Target: transcription elongation factor GreA/GreB C-terminal domain-containing protein from Pararcticibacter amylolyticus

Target sequence: MVRETRLILTETDFRLLTEFLMEDLHMPVYNRKKLQWKLKTARIVDKEWLPLNVVTTNSNVLVLNTTKNQTFTVHIVSPEDYDGSSHQILVSDPLAVALLGYSRGEDVECELPSGINRLKVLSVCQLSTGEVLV

Starting nanobody (VHH), numbered sequentially along the chain: EVQLVESGGGLVQAGGSLRLSCAASGFTVSSAYMTWYRQAPGKEREWVAAIFPSGGTLYADSVKGRFTISRDNSKNTVYLQMNSLKPEDTAVYYCNVVYFDSSDDLVGYWGQGTQVTVSS

Predicted starting complex, target first:
């Protein structure tokens, strides 16, 4: 990778991540530093101006963990939309913290219990209000 | 030294209006992420509204259309205009700022709060 592109966050996602960072005491130092950098440098936009391939809350994200050669799907939801369905994660999940603001095709590193893992965003499906995935 | 001083709370009848002020010192409000929160007795603190350095604003669904966050950069002050007040708006209202310190850590400061009481 030559260099990282500027990340893009909605105003809502910026609020949720900031609230989590202010309240969390247990985040690994690696993840905390990366989250602080994200919040400091990201371009903040209204949801209506968010590019369609950017990971945001209320999106379904296909991810390749290149460290473990495993693919998986997560549904990042806002607290208002959380209902406990499988694959739903909140912004407090290390995967959500790492992925929010990245675009399809980008790589991000995050610390999981197994150590530093490299993740690739394979696809992003941003959901409109009221959509439910099963 | 960062300080936030809320004012403008009080007792008002349902349907009434109040304007809260958050006077800031130690930083410039136009460069900061400024937020109003509220806390009713026995409940968790609830996010109400935010204003970004860009001037963009966000509101909680429960106050959308009734409350307006704004700022006056010449007075280094953030406001919350509260219209069509309801008894469930009764709470202590807190101003909050978030900014990056000299170590690039994200830090927050809170005001002492101002009481808003809405009678039916």
């Amino acid at each position: 990778m030559v260099r990282e592109t500027r990340l893009i966050l909605t105003e809502t996602d910026f609020r949720l991540l900031t609230e989590f960072l202010m309240e969390d005491l247990h985040m690994p130092v690696y993840n905390r530093k990366k989250l602080q950098w994200k919040l400091k440098t990201a371009r903040i936009v209204d949801k209506e101006w968010l590019p369609l391939n950017v990971v945001t809350t209320n999106s379904n994200v296909l991810v390749l963990n290149t460290t473990k050669n495993q693919t998986f799907t997560v549904h990042i939801v806002s607290p208002e939309d959380y209902d406990g369905s499988s694959h739903q994660i909140l912004v407090s999940d290390p995967l959500a913290v790492a992925l929010l603001g990245y675009s399809r095709g980008e790589d991000v590193e995050c610390e999981l219990p197994s150590g530093i893992n490299r993740l690739k965003v394979l696809s992003v499906c941003q959901l409109s209000t009221g959509e439910v995935l099963v | 030294e960062v300080q936030l001083v809320e004012s403008g709370g009080g007792l008002v009848q349902a349907g009434g209006s109040l304007r809260l002020s958050c006077a800031a010192s130690g930083f410039t409000v136009s460069s900061a992420y400024m937020t109003w929160y509220r806390q009713a007795p026995g409940k968790e603190r609830e996010w109400v509204a935010a204003i970004f350095p860009s001037g963009g604003t966000l509101y909680a669904d429960s106050v959308k259309g009734r409350f307006t966050i704004s700022r006056d950069n010449s007075k280094n002050t953030v406001y919350l205009q509260m219209n069509s007040l309801k008894p469930e708006d009764t709470a202590v209202y807190y101003c909050n700022v978030v900014y990056f310190d000299s170590s690039d850590d994200l830090v927050g400061y809170w005001g002492q709060g101002t009481q808003v009481t809405v009678s039916s």

All structures and outcomes described here were predicted by a structural model, and none was verified by measurement.

## Mutant 1: Y33N

According to the model, Y33N likely diminished binding sharply relative to the starting design. In CDR1 of the binder, Y33 had rested against target F14 and R15, and with asparagine there the nanobody could not be placed reliably. A tyrosine ring offers a broad face to both a phenyl ring and an arginine side chain, which a short amide probably could not match.

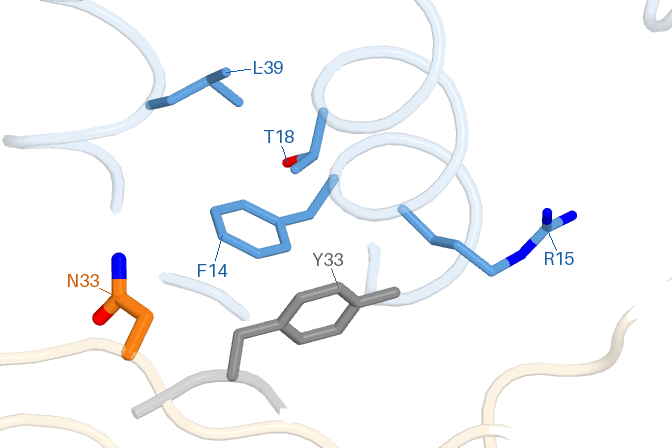
Binder change Y33N, with the old side chain in gray, the new one in orange and target F14, R15, T18 and L39 in blue. In every panel, a dashed line is a polar contact in that particular model; the discussion ignores those that don't recur across predictions.

## Mutant 2: V98L

In the V98L mutant, the predicted bond with the target was much weaker than in the current lead, still the starting design. Binder V98, in CDR3, had sat against T18 on a target helix. Leucine kept the hydrophobic character and added reach, but no dependable binding mode emerged, so the contacts did not explain why it fared badly in this background.

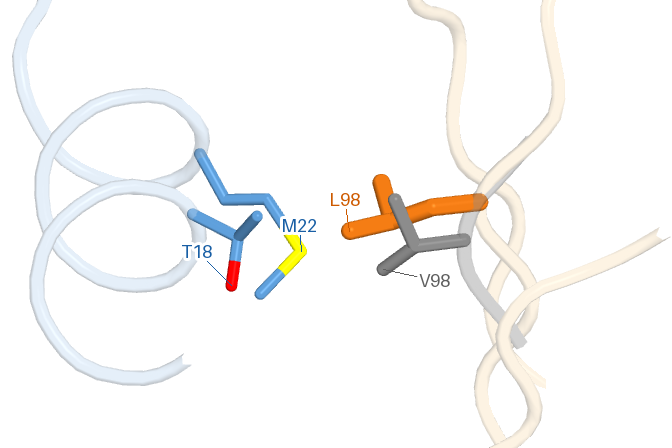
Binder change V98L beside target T18 and M22.

## Mutant 3: Y33S

Against the current lead, Y33S likely lost on binding by a wide margin. The model no longer settled on a docking position. Serine retained a hydroxyl but held it close to the backbone, with no ring to cover target F14 and R15, suggesting that a hydroxyl alone could not stand in for tyrosine.

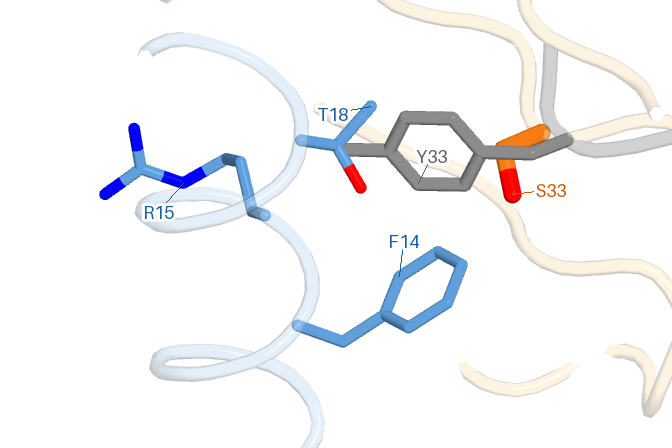
Binder change Y33S beside target F14, R15 and T18.

## Mutant 4: V107R

With V107R, the binder was predicted to grip the target far worse. Binder V107, in CDR3, had only grazed target M22, yet the arginine mutant had no trustworthy placement. So marginal a contact hardly accounted for the loss. A long, charged side chain may have been unwelcome near the methionine, or may have altered the shape of the loop.

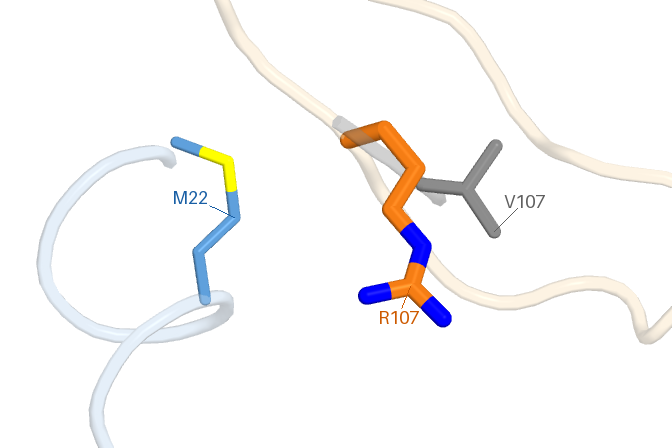
Binder change V107R near target M22.

## Mutant 5: Y33D+D105L

With Y33D+D105L, the modelled complex seemed far more loosely bound, and its arrangement became uncertain. In CDR1, a small acid replaced the ring that had lain against target F14 and R15. In CDR3, leucine replaced an aspartate that had just brushed target Q36. The result agreed with the earlier losses at binder position 33, but could not be assigned to either change alone.

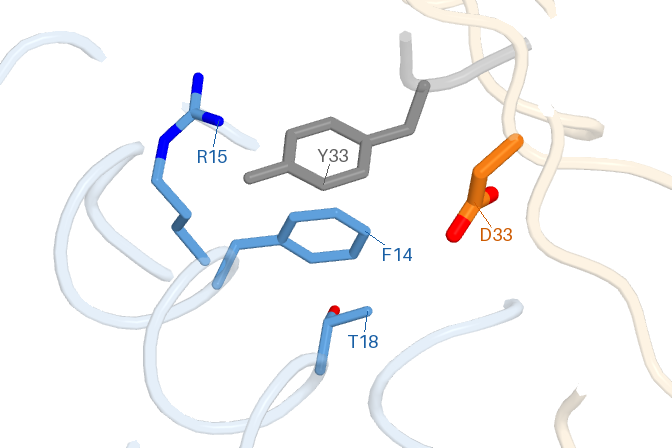
Binder change Y33D beside target F14, R15 and T18.

## Mutant 6: L106V

L106V left the binder likely much looser than the current lead. Binder L106, in CDR3, had nestled against target L21 and M22, a hydrophobic patch on a helix. The valine mutant yielded no convincing complex. Valine is also nonpolar, but it is shorter and branches nearer the backbone, so it may have fallen short of the patch.

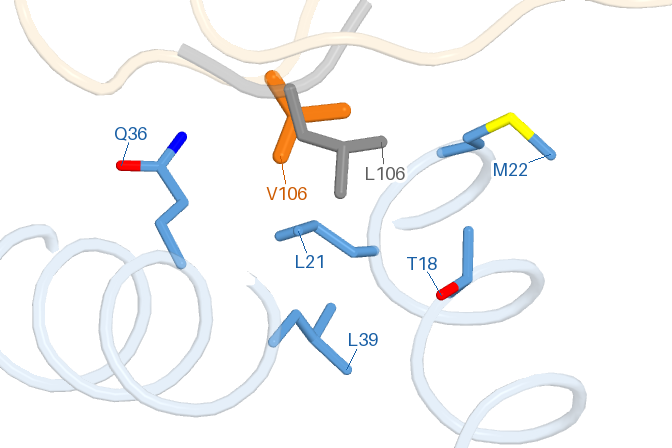
Binder change L106V among target T18, L21, M22, Q36 and L39.

## Mutant 7: F52M

By the model's account, F52M likely weakened binding severely. Binder F52, in CDR2, had made contact with target E11, F14 and I44, whereas the methionine mutant could not be docked with any certainty. Hydrophobicity alone was apparently insufficient here, and a flat, rigid ring may have suited the site better than a flexible chain.

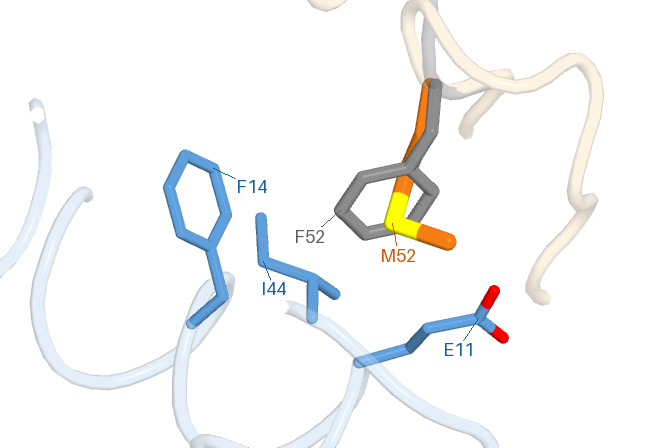
Binder change F52M, with the mutant laid onto the earlier design's pose, beside target E11, F14 and I44.

## Mutant 8: L58G

In the L58G mutant, computed binding was far weaker than in the current lead. Binder L58, in CDR2, had leaned on target E11, and without that side chain the model found no clear way to seat the nanobody. Glycine both removes contact surface and makes the backbone more flexible, and either effect could have contributed.

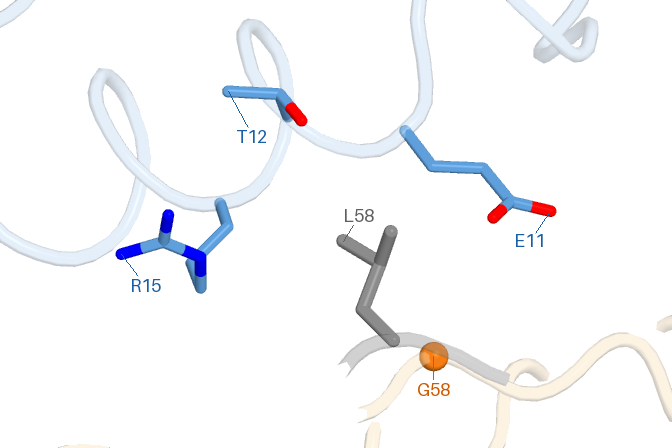
Binder change L58G near target E11, T12 and R15.

## Mutant 9: Y33V+F52K

Against the current lead, Y33V+F52K likely lost heavily on binding. Both binder rings had bordered target F14, with Y33 also meeting target R15 and F52 meeting target E11 and I44. No reliable interface remained. Stripping the aromatic surface from around target F14 was a plausible cause, although the two changes could not be separated.

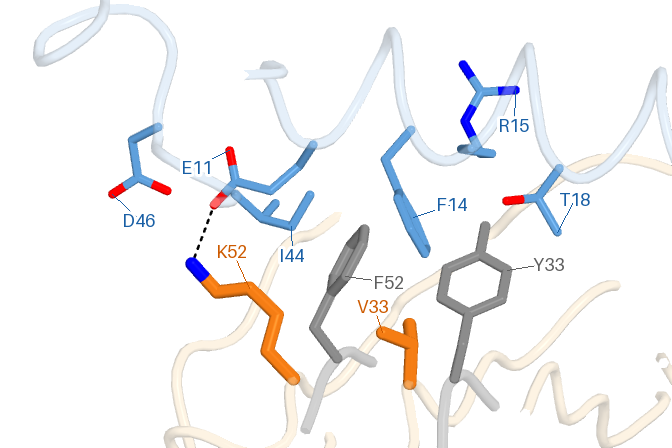
Binder changes Y33V+F52K with target E11, F14, R15, T18, I44 and D46.

## Mutant 10: D105Y

With D105Y, the binder was expected to hold the target much less well. Binder D105 had made only glancing contact with target Q36, and the tyrosine mutant's position on the target was unresolved. The contacts offered little explanation, though aspartates often stabilize turns and this one may have helped shape CDR3. The starting design remained the current lead.

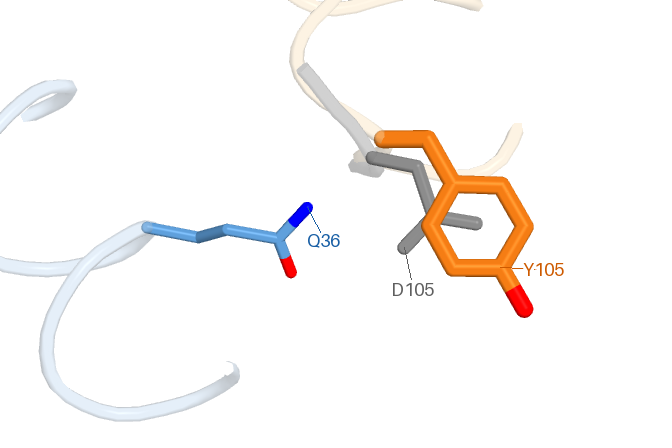
Binder change D105Y near target Q36.

## Mutant 11: F100L+G108M

With F100L+G108M, the predicted complex seemed more loosely bound. Binder F100, in CDR3, had spanned target Q36, L39 and K40, of which leucine reached only K40. Further along the loop, methionine pressed against target M22, which the glycine had scarcely reached, while binder L106 lost its contact with target L21.

The added methionine contact apparently did not offset the packing lost elsewhere. Neither change was tested alone, and neither was kept.

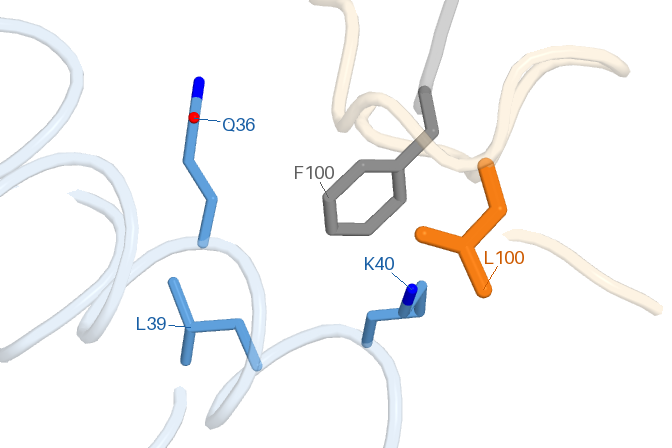
Binder change F100L beside target Q36, L39 and K40.

## Mutant 12: P53S+L58F

P53S+L58F made the binder likely tighter than the current lead. Both changes lay in CDR2. Where binder L58 had met only target E11, phenylalanine also extended over target I44 and V45 on a strand and D46 in the adjoining loop. Binder position 53 had no consistent target contact as either proline or serine.

The surrounding contacts shifted too. Binder Y33 and framework W47 gained hydrogen bonds to target E11, and W47 also settled against that glutamate, while binder Y37 lost its hydrogen bond to target E19. The larger ring's reach was the most visible explanation, but replacing a proline could also have reshaped the loop, so neither change earned sole credit. Both were carried forward in the new lead.

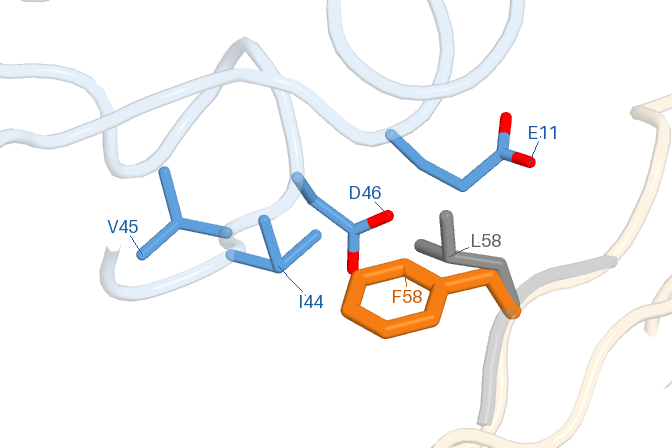
Binder change L58F, with the old binder laid onto the new pose, beside target E11, I44, V45 and D46.

## Mutant 13: Y33F

From what the model showed, Y33F likely diminished binding greatly. In the current lead, binder Y33 lay against target F14 and hydrogen-bonded to target E11. Phenylalanine preserved the ring contact but lost the hydrogen bond. Because the two residues differ only by a hydroxyl, this pointed to that group's bond with the glutamate as an important part of the interface. Tyrosine was retained.

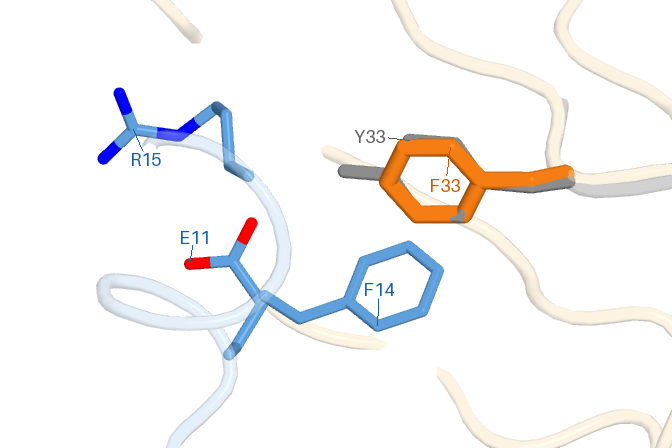
Binder change Y33F beside target E11, F14 and R15.

## Mutant 14: V98L

In the V98L mutant, this time built on P53S+L58F, the predicted bond with the target was stronger than in the current lead. Binder V98 was by now touching both T18 and M22 of the target, and leucine kept the same partners. Its extra carbon may have filled the space against the helix more completely.

The same change had been strongly unfavorable in the starting design. The CDR2 changes perhaps seated the nanobody differently enough to accommodate it, showing why a rejected change can merit another test after an interface shifts. V98L joined the current lead.

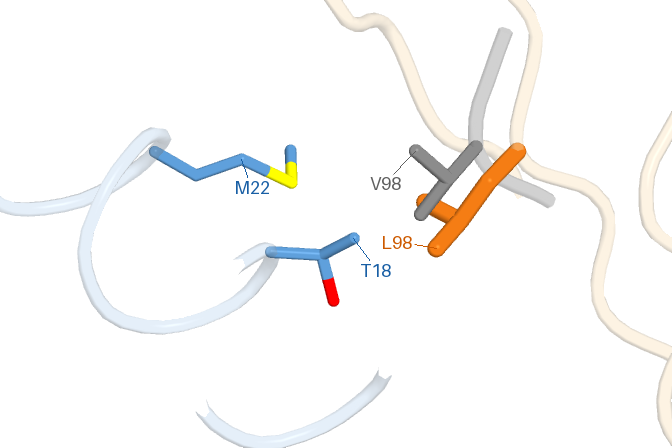
Binder change V98L next to target T18 and M22.

## Mutant 15: F58N

Against the current lead, F58N likely lost a great deal of binding. Binder F58 had covered target E11, I44, V45 and D46, and with asparagine the model gave no credible docking. Together with the earlier glycine result, this suggested that the position needed a substantial nonpolar surface, even though some of its target neighbors were acidic. Phenylalanine stayed.

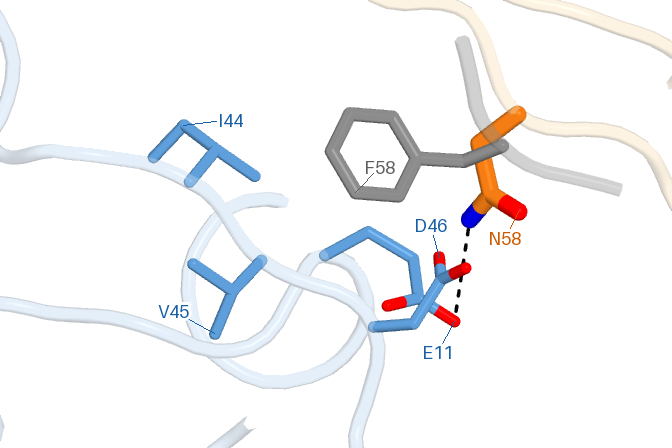
Binder change F58N beside target E11, I44, V45 and D46.

## Mutant 16: F52H

With F52H, the binder was predicted to grip the target better. Histidine maintained phenylalanine's contacts with target F14 and I44, and formed a hydrogen bond to target E11 where there had been only packing. Binder W47 meanwhile lost its own hydrogen bond to that glutamate.

Unlike the methionine tried earlier, histidine is a flat ring that can also donate a hydrogen bond. That combination probably suited a site where a carboxylate lay beside hydrophobic side chains. F52H was carried forward.

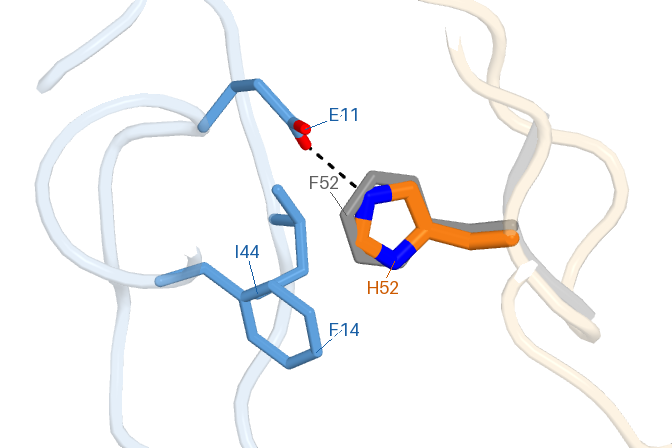
Binder change F52H beside target E11, F14 and I44.

## Mutant 17: A50H

With A50H, the modelled complex seemed much more loosely bound. Binder A50, in CDR2, had only skimmed target E11, and histidine made fuller contact with it. However, binder Y33 and H52 both lost their hydrogen bonds to that glutamate, and H52 also came away from target F14. The added bulk probably crowded an arrangement worth more than the new contact, and the change was dropped.

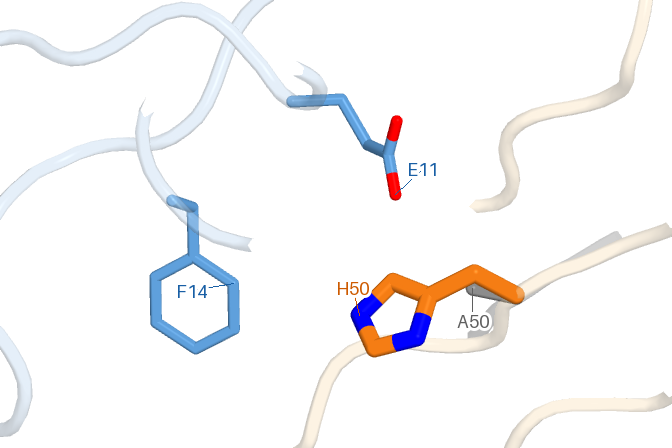
Binder change A50H near target E11 and F14.

## The final design

The best design overall was mutant 16, which carried F52H+P53S+L58F+V98L. It was predicted to bind far better than the starting nanobody, and its interface was modelled with confidence.

Final sequence: EVQLVESGGGLVQAGGSLRLSCAASGFTVSSAYMTWYRQAPGKEREWVAAIHSSGGTFYADSVKGRFTISRDNSKNTVYLQMNSLKPEDTAVYYCNVLYFDSSDDLVGYWGQGTQVTVSS

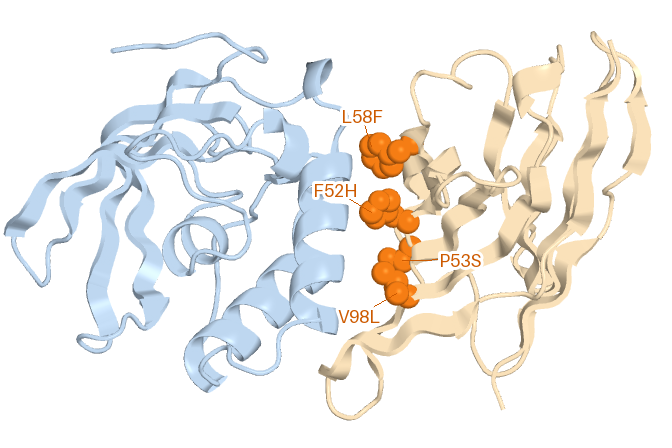
The whole final complex, with the target in pale blue, the binder in pale orange and the side chains that differ from the start as orange spheres.

## What the predictions favored

The predictions favored a binder that surrounded target E11 and F14 with rings, some able to donate hydrogen bonds. Binder position 33 did best as tyrosine, apparently needing both ring and hydroxyl, and position 52 as histidine. Binder W47 lay against target E11 and R15. At binder position 58, a large nonpolar ring, introduced together with S53, extended the interface across target I44, V45 and D46.

Along the target helices, the favored CDR3 was largely hydrophobic at its contact points. Binder L106 covered target T18, L21 and M22, and binder F100 covered target Q36, L39 and K40. Leucine at binder position 98 met target T18 and M22, but helped only once CDR2 had changed. Binder D104, which was never varied, added a salt bridge to target K40 and a backbone hydrogen bond to target Q36.

On the binder, the predictions argued against removing the rings at 33 and 52, placing small or polar residues at 58, shortening L106, or adding bulk at 50 at the expense of the hydrogen bonds to target E11. D105Y and V107R were also strongly disfavored in the starting design, so a light contact with the target did not mean that a position was free to change.